The target was a HicA family toxin from a type II toxin-antitoxin system of Cyanophyceae: MPKKIRELKQMLRKAGFIQKPGKGSHTNWTHFLYSGRVTVSGKDKTDAKPYQEKEVIKAIQEVSRKQENEEN

The starting binder was a nanobody (VHH) of 118 residues: QVQLVESGGGMVQPGGSLRLSCAASGFTFSSYSMSWVRRAPGKGPEWVSTINGLDGAINYADSVKGRFTISRDNAKNTLYLQMNSLKPEDTALYYCAANSHYSDEFHWGQGTQVTVSS

Predicted structure:
Amino acid sequence: MPKKIRELKQMLRKAGFIQKPGKGSHTNWTHFLYSGRVTVSGKDKTDAKPYQEKEVIKAIQEVSRKQENEEN
Amino acid sequence: QVQLVESGGGMVQPGGSLRLSCAASGFTFSSYSMSWVRRAPGKGPEWVSTINGLDGAINYADSVKGRFTISRDNAKNTLYLQMNSLKPEDTALYYCAANSHYSDEFHWGQGTQVTVSS
């Protein structure tokens, strides 16, 4: 079963991302260790596309690695 | 001008408790997401906890869940971190951070040192 958009947003929140406003149903997500923005489009109750889930997971993994292995 | 001033750090034994405070000024405190971030010796910054300014949601890093509690008092423009069951690995400089929901504005304090050792 695909995740809902709401679930992707919760994954981002639990990893420390901050929601920023976007246009329409879009939201942008930033983290001080992430060099970009994660854009999540779609209403909370709709199913996420596979590429959206992959992008969210990749962003969370990047932040996790930087906290463990951040250059000093 | 924006100021974030952390206080309440110190030395404690493992298993002890501390309460950190962050006094904020120069912005509309209640509309910002507020976070604690820590930097241990020889490591990069690690996100600890956030209280969201839009919906009040609270999230913690897995390493501190169940031991630390974030809270805010909007009337006093103050952010808190109650730290219980402290471990040596919690030793770090703890920073208060403010993140705007409506711009790229982001602010840090100077930090308060927490040292956990026997």
């Amino acid at each position: 079963m695909p995740k809902k958009i709401r679930e992707l947003k919760q994954m981002l929140r639990k990893a420390g991302f901050i929601q920023k406003p976007g246009k329409g149903s879009h939201t942008n997500w930033t983290h001080f260790l992430y060099s970009g923005r994660v854009t999540v489009s779609g209403k909370d109750k709709t199913d996420a596309k596979p590429y959206q889930e992959k992008e969210v997971i990749k962003a969370i993994q990047e932040v996790s690695r930087k906290q463990e292995n951040e250059e000093n | 001008q924006v100021q974030l001033v952390e206080s309440g750090g110190g030395m404690v034994q493992p298993g002890g408790s501390l309460r950190l405070s962050c006094a904020a000024s120069g912005f509309t405190f209640s509309s910002y997401s507020m976070s604690w971030v820590r930097r241990a010796p020889g490591k990069g910054p690690e996100w600890v906890s956030t209280i969201n300014g839009l919906d009040g949601a609270i999230n913690y890093a897995d390493s501190v869940k169940g031991r630390f509690t974030i809270s805010r008092d909007n009337a006093k423009n103050t952010l808190y971190l109650q730290m219980n069951s402290l471990k040596p690995e919690d030793t770090a400089l703890y920073y208060c951070a403010a993140n705007s929901h409506y711009s790229d504005e982001f602010h840090w304090g100077q930090g308060t040192q927490v040292t956990v050792s026997s």

The site combined a target loop carrying Ile18, Lys20 and Pro21 with Phe32, Arg37 and parts of the neighbouring helices. With residues numbered sequentially along each chain, the binder's framework residues Val37, Pro45, Trp47 and Trp108 gathered around target Phe32, joined by Phe106 of CDR3. Binder Ser33 and Asn99 rested on target Ile18, while CDR3 hydrogen-bonded to target Lys20 and formed a salt bridge with target Arg37. All structures and binding effects here were computed, not measured.

The first variant changed Leu54 to Val in CDR2 and Phe106 to Ile. Leu54 had no stable contact, whereas Phe106 lay against target Phe32. The variant was a keeper, predicted to bind better, and became the baseline for further substitutions. Ile106 still met target Phe32 and Val54 grazed target Gln19, although binder His101 lost its hydrogen bond to that residue's backbone. Position 106 apparently did not require a ring, but neither substitution could be credited alone.

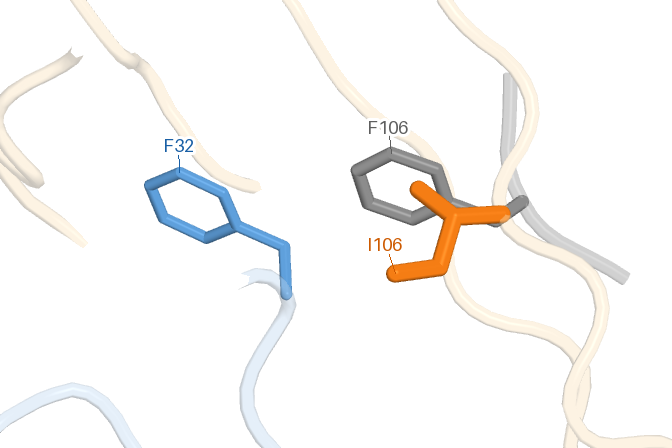
Phe106 to Ile beside target Phe32, with the old side chain gray, the new one orange and the target blue. Throughout, dashed lines are the polar contacts of just the one model drawn; the text follows the consensus of the predictions, so the two can differ.

Next came Thr50 to Ile and Asn52 to Tyr in CDR2. Thr50 had rested on target Ile18, and Asn52 had brushed target Gln19. Judged against the baseline, the predicted hold was far looser. Ile50 kept its contact, and Tyr52 reached target Arg13 and Ile18 and hydrogen-bonded to the Phe17 backbone, so the contacts did not explain the loss.

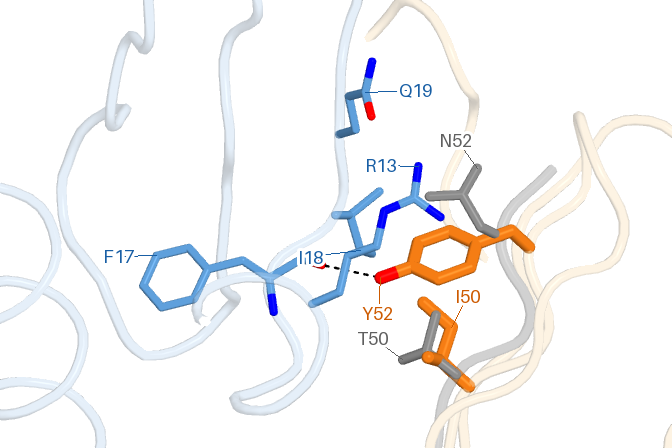
Asn52 to Tyr and Thr50 to Ile, with target Arg13, Phe17, Ile18 and Gln19.

Val54 to Tyr and Asp104 to Trp replaced a marginal contact with target Gln19 and CDR3's salt bridge to target Arg37. This variant was expected to fall short of the baseline. Tyr54 found no lasting partner, while Trp104 spread over target Lys20, Asn28, Thr30 and Arg37. A bulky ring may have suited that polar patch poorly.

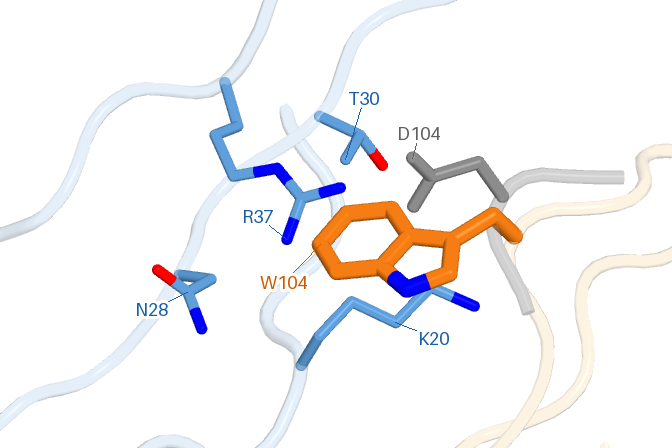
Asp104 to Trp, with target Lys20, Asn28, Thr30 and Arg37.

Ser35 to Asn in CDR1, Asn59 to Ser in CDR2 and Ile106 to Val altered residues touching target Ile18 (lightly), Arg13 and Phe32, respectively. The variant was dropped, predicted to bind far worse. No reliable complex emerged. Shortening two packing side chains might have weakened the fit, though Asn35 could also have contributed.

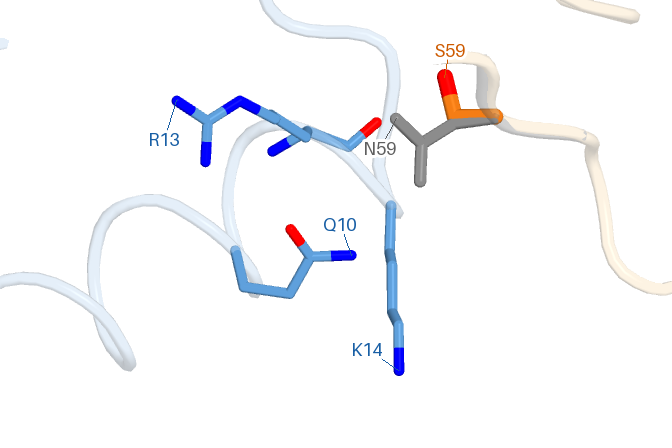
Asn59 to Ser, laid onto the baseline pose near target Gln10, Arg13 and Lys14.

Thr50 to Arg was paired with Ser103 to Ile. Thr50 had leaned on target Ile18, and Ser103 in CDR3 had made a backbone hydrogen bond to target Lys20. The modelled hold was far looser than the baseline's, and the binder could not be placed with confidence. A long, charged side chain beside hydrophobic Ile18 was one plausible cause.

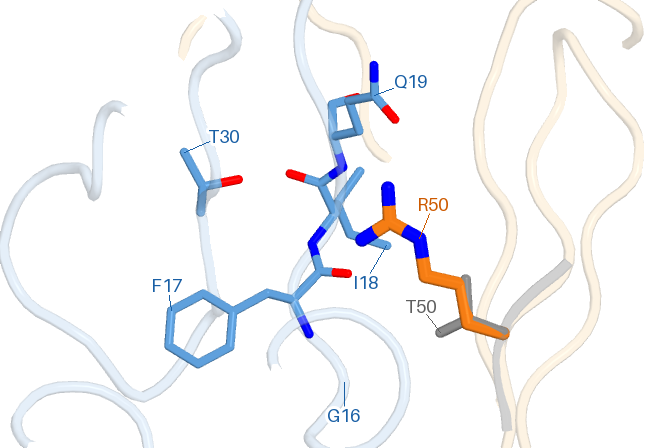
Thr50 to Arg, overlaid on the baseline pose near target Gly16 through Gln19 and Thr30.

Another variant combined Ser35 to Thr, Ser100 to Trp and Ser103 to Tyr. Ser35 had skimmed target Ile18, and both CDR3 serines had bonded to target Lys20 through their backbones. It was expected to bind less well than the baseline. All those contacts survived, and binder Tyr102 gained one with target Pro21, leaving the decline unexplained.

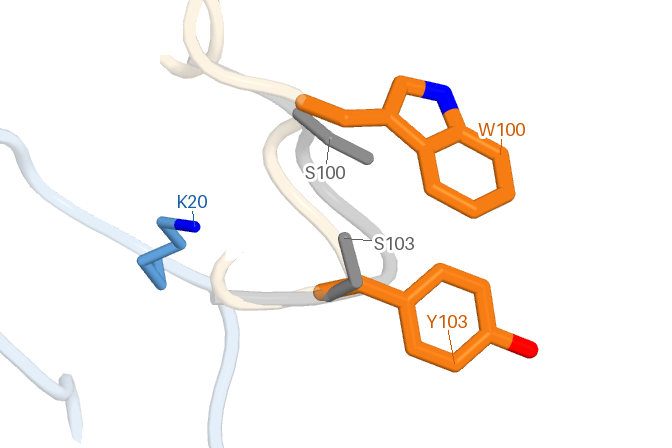
Ser100 to Trp and Ser103 to Tyr around target Lys20.

Ser33 to Thr in CDR1 and Asp104 to Glu each added a carbon, at residues that met target Ile18 and Arg37, respectively. Predicted to bind far worse, the variant was discarded. It gave no trustworthy pose, suggesting that at least one of these positions had little room to spare.

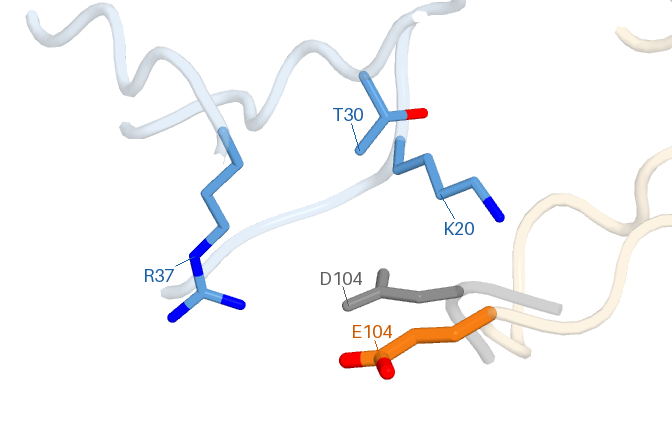
Asp104 to Glu, with target Lys20, Thr30 and Arg37.

Gly53 to Ala in CDR2 came with His101 to Met in CDR3. Gly53 had no regular partner, and His101 had lain against target Pro21. The computed hold was firmer, and both substitutions entered the baseline. Ala53 also lacked a partner and Met101 only grazed target Lys20 and Pro21, so direct contacts offered no clear reason.

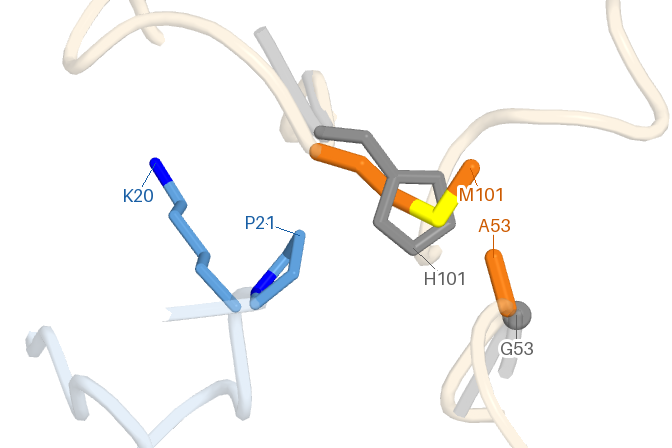
His101 to Met and Gly53 to Ala, with target Lys20 and Pro21.

Asp55 to Glu, Asn59 to Gln and Ser103 to Glu followed. In CDR2, Asp55 had formed a salt bridge with target Arg13 and Asn59 had pressed against it, while Ser103 had bonded to target Lys20. The variant was expected to fall far short of the baseline. Its placement was uncertain, perhaps because the longer side chains no longer fitted the spacing of these contacts.

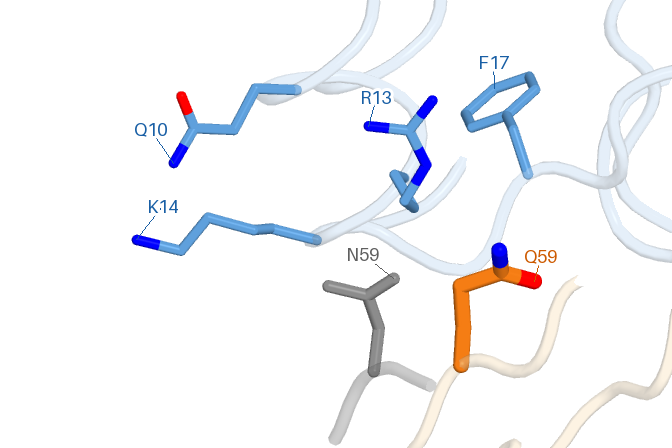
Asn59 to Gln, with target Gln10, Arg13, Lys14 and Phe17.

The next variant carried Asn52 to Thr, Ser100 to Trp and Ile106 to Tyr. Asn52 had brushed target Ile18 and Gln19, Ser100 had bonded to target Lys20, and Ile106 had met target Phe32. It was predicted to bind better and was kept as the baseline.

Tyr106 now spanned target Ile18, His31 and Phe32, and Trp100 retained the backbone bond. Binder Gly44 gained a backbone hydrogen bond with target Gln67, while Trp47 and Met101 settled against target Phe32 and Pro21, respectively. Thr52 made no consistent contact, Val54 left target Gln19, and Asp55 lost its salt bridge. Tyrosine's broad ring plausibly helped by joining two hydrophobic spots, although its effect was not isolated.

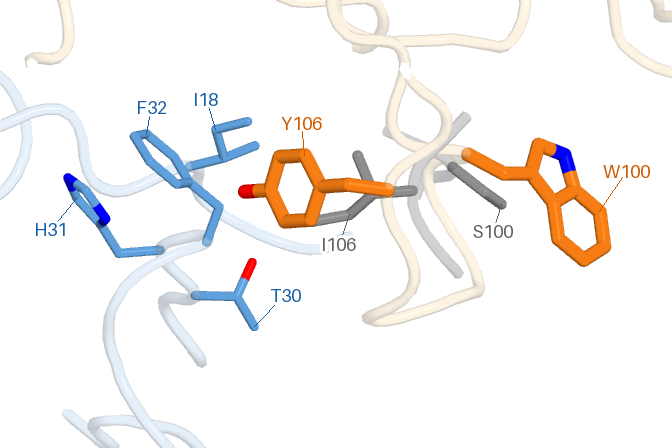
Ile106 to Tyr and Ser100 to Trp, with target Ile18, Thr30, His31 and Phe32.

Thr50 to Tyr and Val54 to Arg changed one residue resting on target Ile18 and another now just reaching target Pro21. Against the baseline, the predicted hold was much looser. Tyr50 covered target Gly16 through Ile18 and bonded to the Phe17 backbone, Arg54 lay on target Pro21, and polar contacts formed with target Arg13 and Lys14. However, binder Ser33 and Tyr106 lost target Ile18, and Trp47 lost target Lys14. The large ring may have displaced more useful packing.

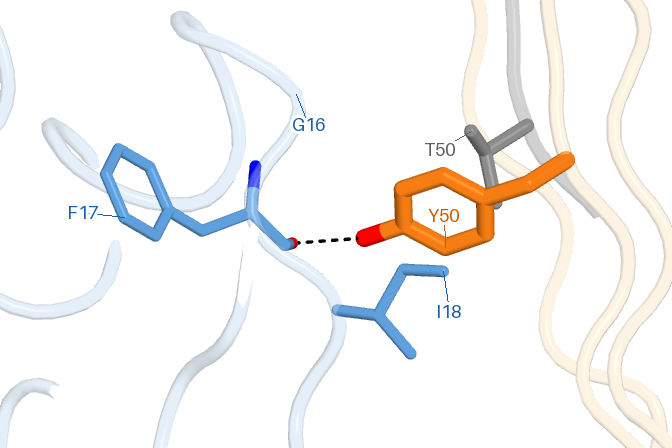
Thr50 to Tyr, with target Gly16, Phe17 and Ile18.

Val54 to Ile and Met101 to Asp both involved neighbours of target Pro21, with Met101 making the fuller contact. The variant was expected to trail the baseline. Ile54 had no steady partner, while Asp101 stayed on Pro21 and added a backbone bond to target Lys20, and binder Gly44 added one to target Asn69. Placing a charge against nonpolar proline may have cost more than these bonds returned.

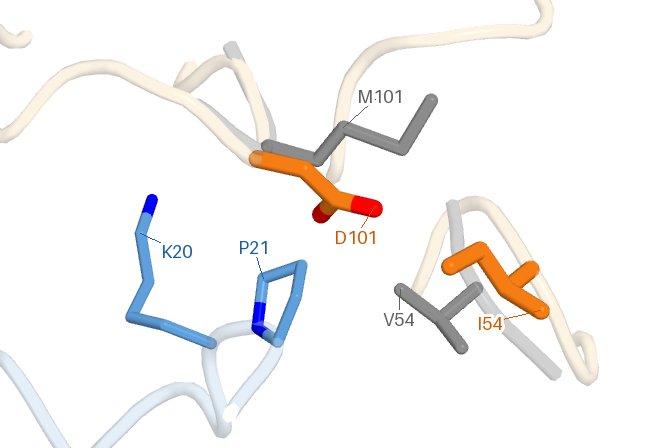
Met101 to Asp and Val54 to Ile, with target Lys20 and Pro21.

Ser33 to Arg, Ser103 to Arg and Tyr106 to Arg replaced partners of target Ile18, Lys20 and the Ile18, His31 and Phe32 patch, respectively. This variant was dropped, with far worse predicted binding. No dependable pose was found. Three positive charges probably sat badly against hydrophobic residues flanked by lysine and arginine.

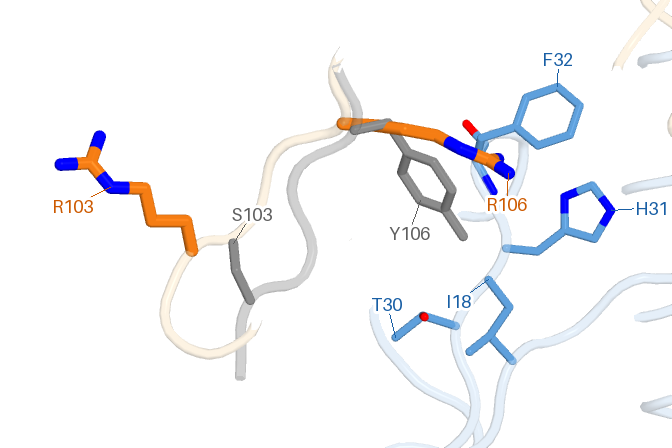
Tyr106 to Arg and Ser103 to Arg, laid onto the baseline pose near target Ile18, Thr30, His31 and Phe32.

Trp100 to Ser and Asp104 to Thr altered residues that supplied a backbone bond to target Lys20 and the salt bridge to target Arg37. The modelled hold was about the same, and the baseline stayed. Ser100 kept the bond, Thr104 merely grazed target Thr30, and binder Tyr102 lost target Pro21. Unless opposing effects cancelled, neither the tryptophan ring nor the salt bridge contributed much.

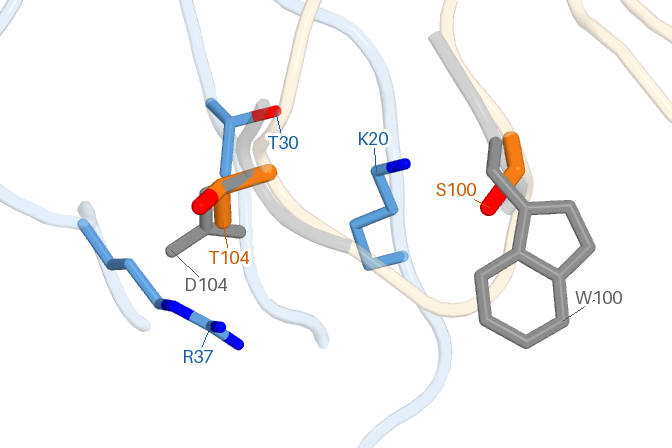
Asp104 to Thr and Trp100 to Ser, with target Lys20, Thr30 and Arg37.

Tyr102 to Pro accompanied Tyr106 to Phe. Tyr102 had covered target Pro21, and Tyr106 target Ile18, His31 and Phe32. Binding was expected to fall far below the baseline's, and the complex could not be modelled reliably. Since phenylalanine had served at 106 in the starting design, suspicion fell more on proline, which could have distorted CDR3.

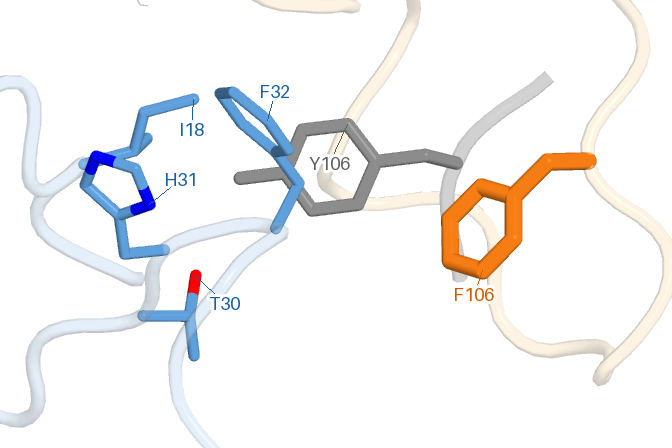
Tyr106 to Phe, overlaid on the baseline pose near target Ile18, Thr30, His31 and Phe32.

Thr50 to Val and Asn99 to Pro changed two neighbours of target Ile18, of which Asn99 also hydrogen-bonded to target Lys20. The variant was set aside, predicted to bind far worse. Its pose was unresolved. Proline could not supply asparagine's side-chain bonding and may have bent CDR3, while valine removed threonine's hydroxyl.

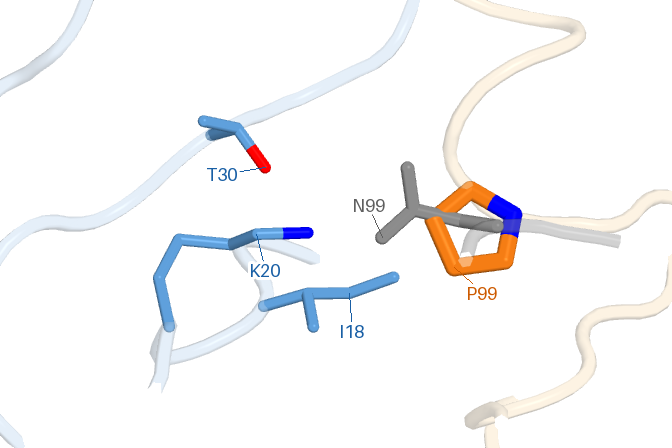
Asn99 to Pro, laid onto the baseline pose near target Ile18, Lys20 and Thr30.

Val54 to Met and Asp104 to Glu revisited the light contact with target Pro21 and the salt bridge to target Arg37. The predicted hold was neither firmer nor looser, so the baseline stood. Met54 brushed target Gln19, and Glu104 kept the bridge while lying against target Thr30 and Arg37. This tolerance pointed to Ser33 to Thr as the likelier problem in the earlier pairing, though the baseline had since changed.

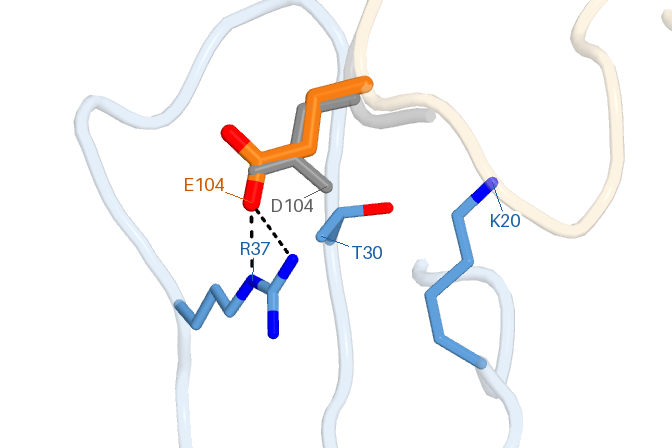
Asp104 to Glu beside target Lys20, Thr30 and Arg37.

The best design carried Asn52 to Thr, Gly53 to Ala, Leu54 to Val, Ser100 to Trp, His101 to Met and Phe106 to Tyr. It had a confidently modelled interface and was predicted to bind far better than the start: QVQLVESGGGMVQPGGSLRLSCAASGFTFSSYSMSWVRRAPGKGPEWVSTITAVDGAINYADSVKGRFTISRDNAKNTLYLQMNSLKPEDTALYYCAANWMYSDEYHWGQGTQVTVSS

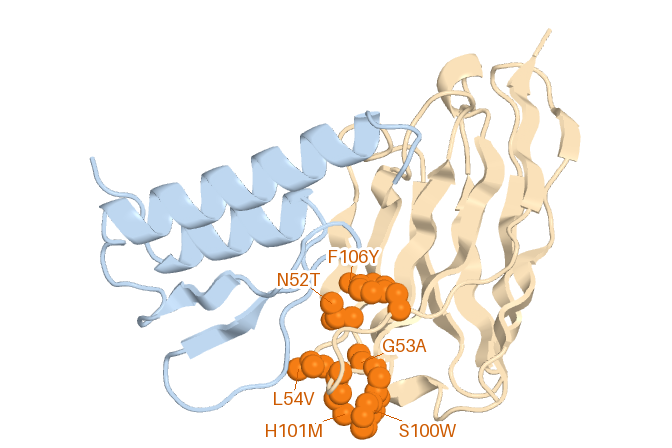
The final complex, with the target pale blue, the binder pale orange and the substituted side chains as orange spheres.

Overall, the predictions favored a binder that enclosed target Phe32 with framework Val37, Pro45, Trp47 and Trp108, plus a largely hydrophobic residue at 106, where tyrosine also reached target Ile18. Around Ile18 they favored the binder's compact, polar Ser33, Thr50 and Asn99. CDR3 fared best holding target Lys20 through Asn99 and the backbone at 100 and 103, with serine retained at 103 and uncharged Met101 and Tyr102 against target Pro21. Binder positions 54, 100 and 104 allowed some variety. Although substitutions were never tested singly, the predictions argued against crowding Ile18, replacing binder Asn59 beside target Arg13, putting charges on the hydrophobic contacts or introducing proline into CDR3.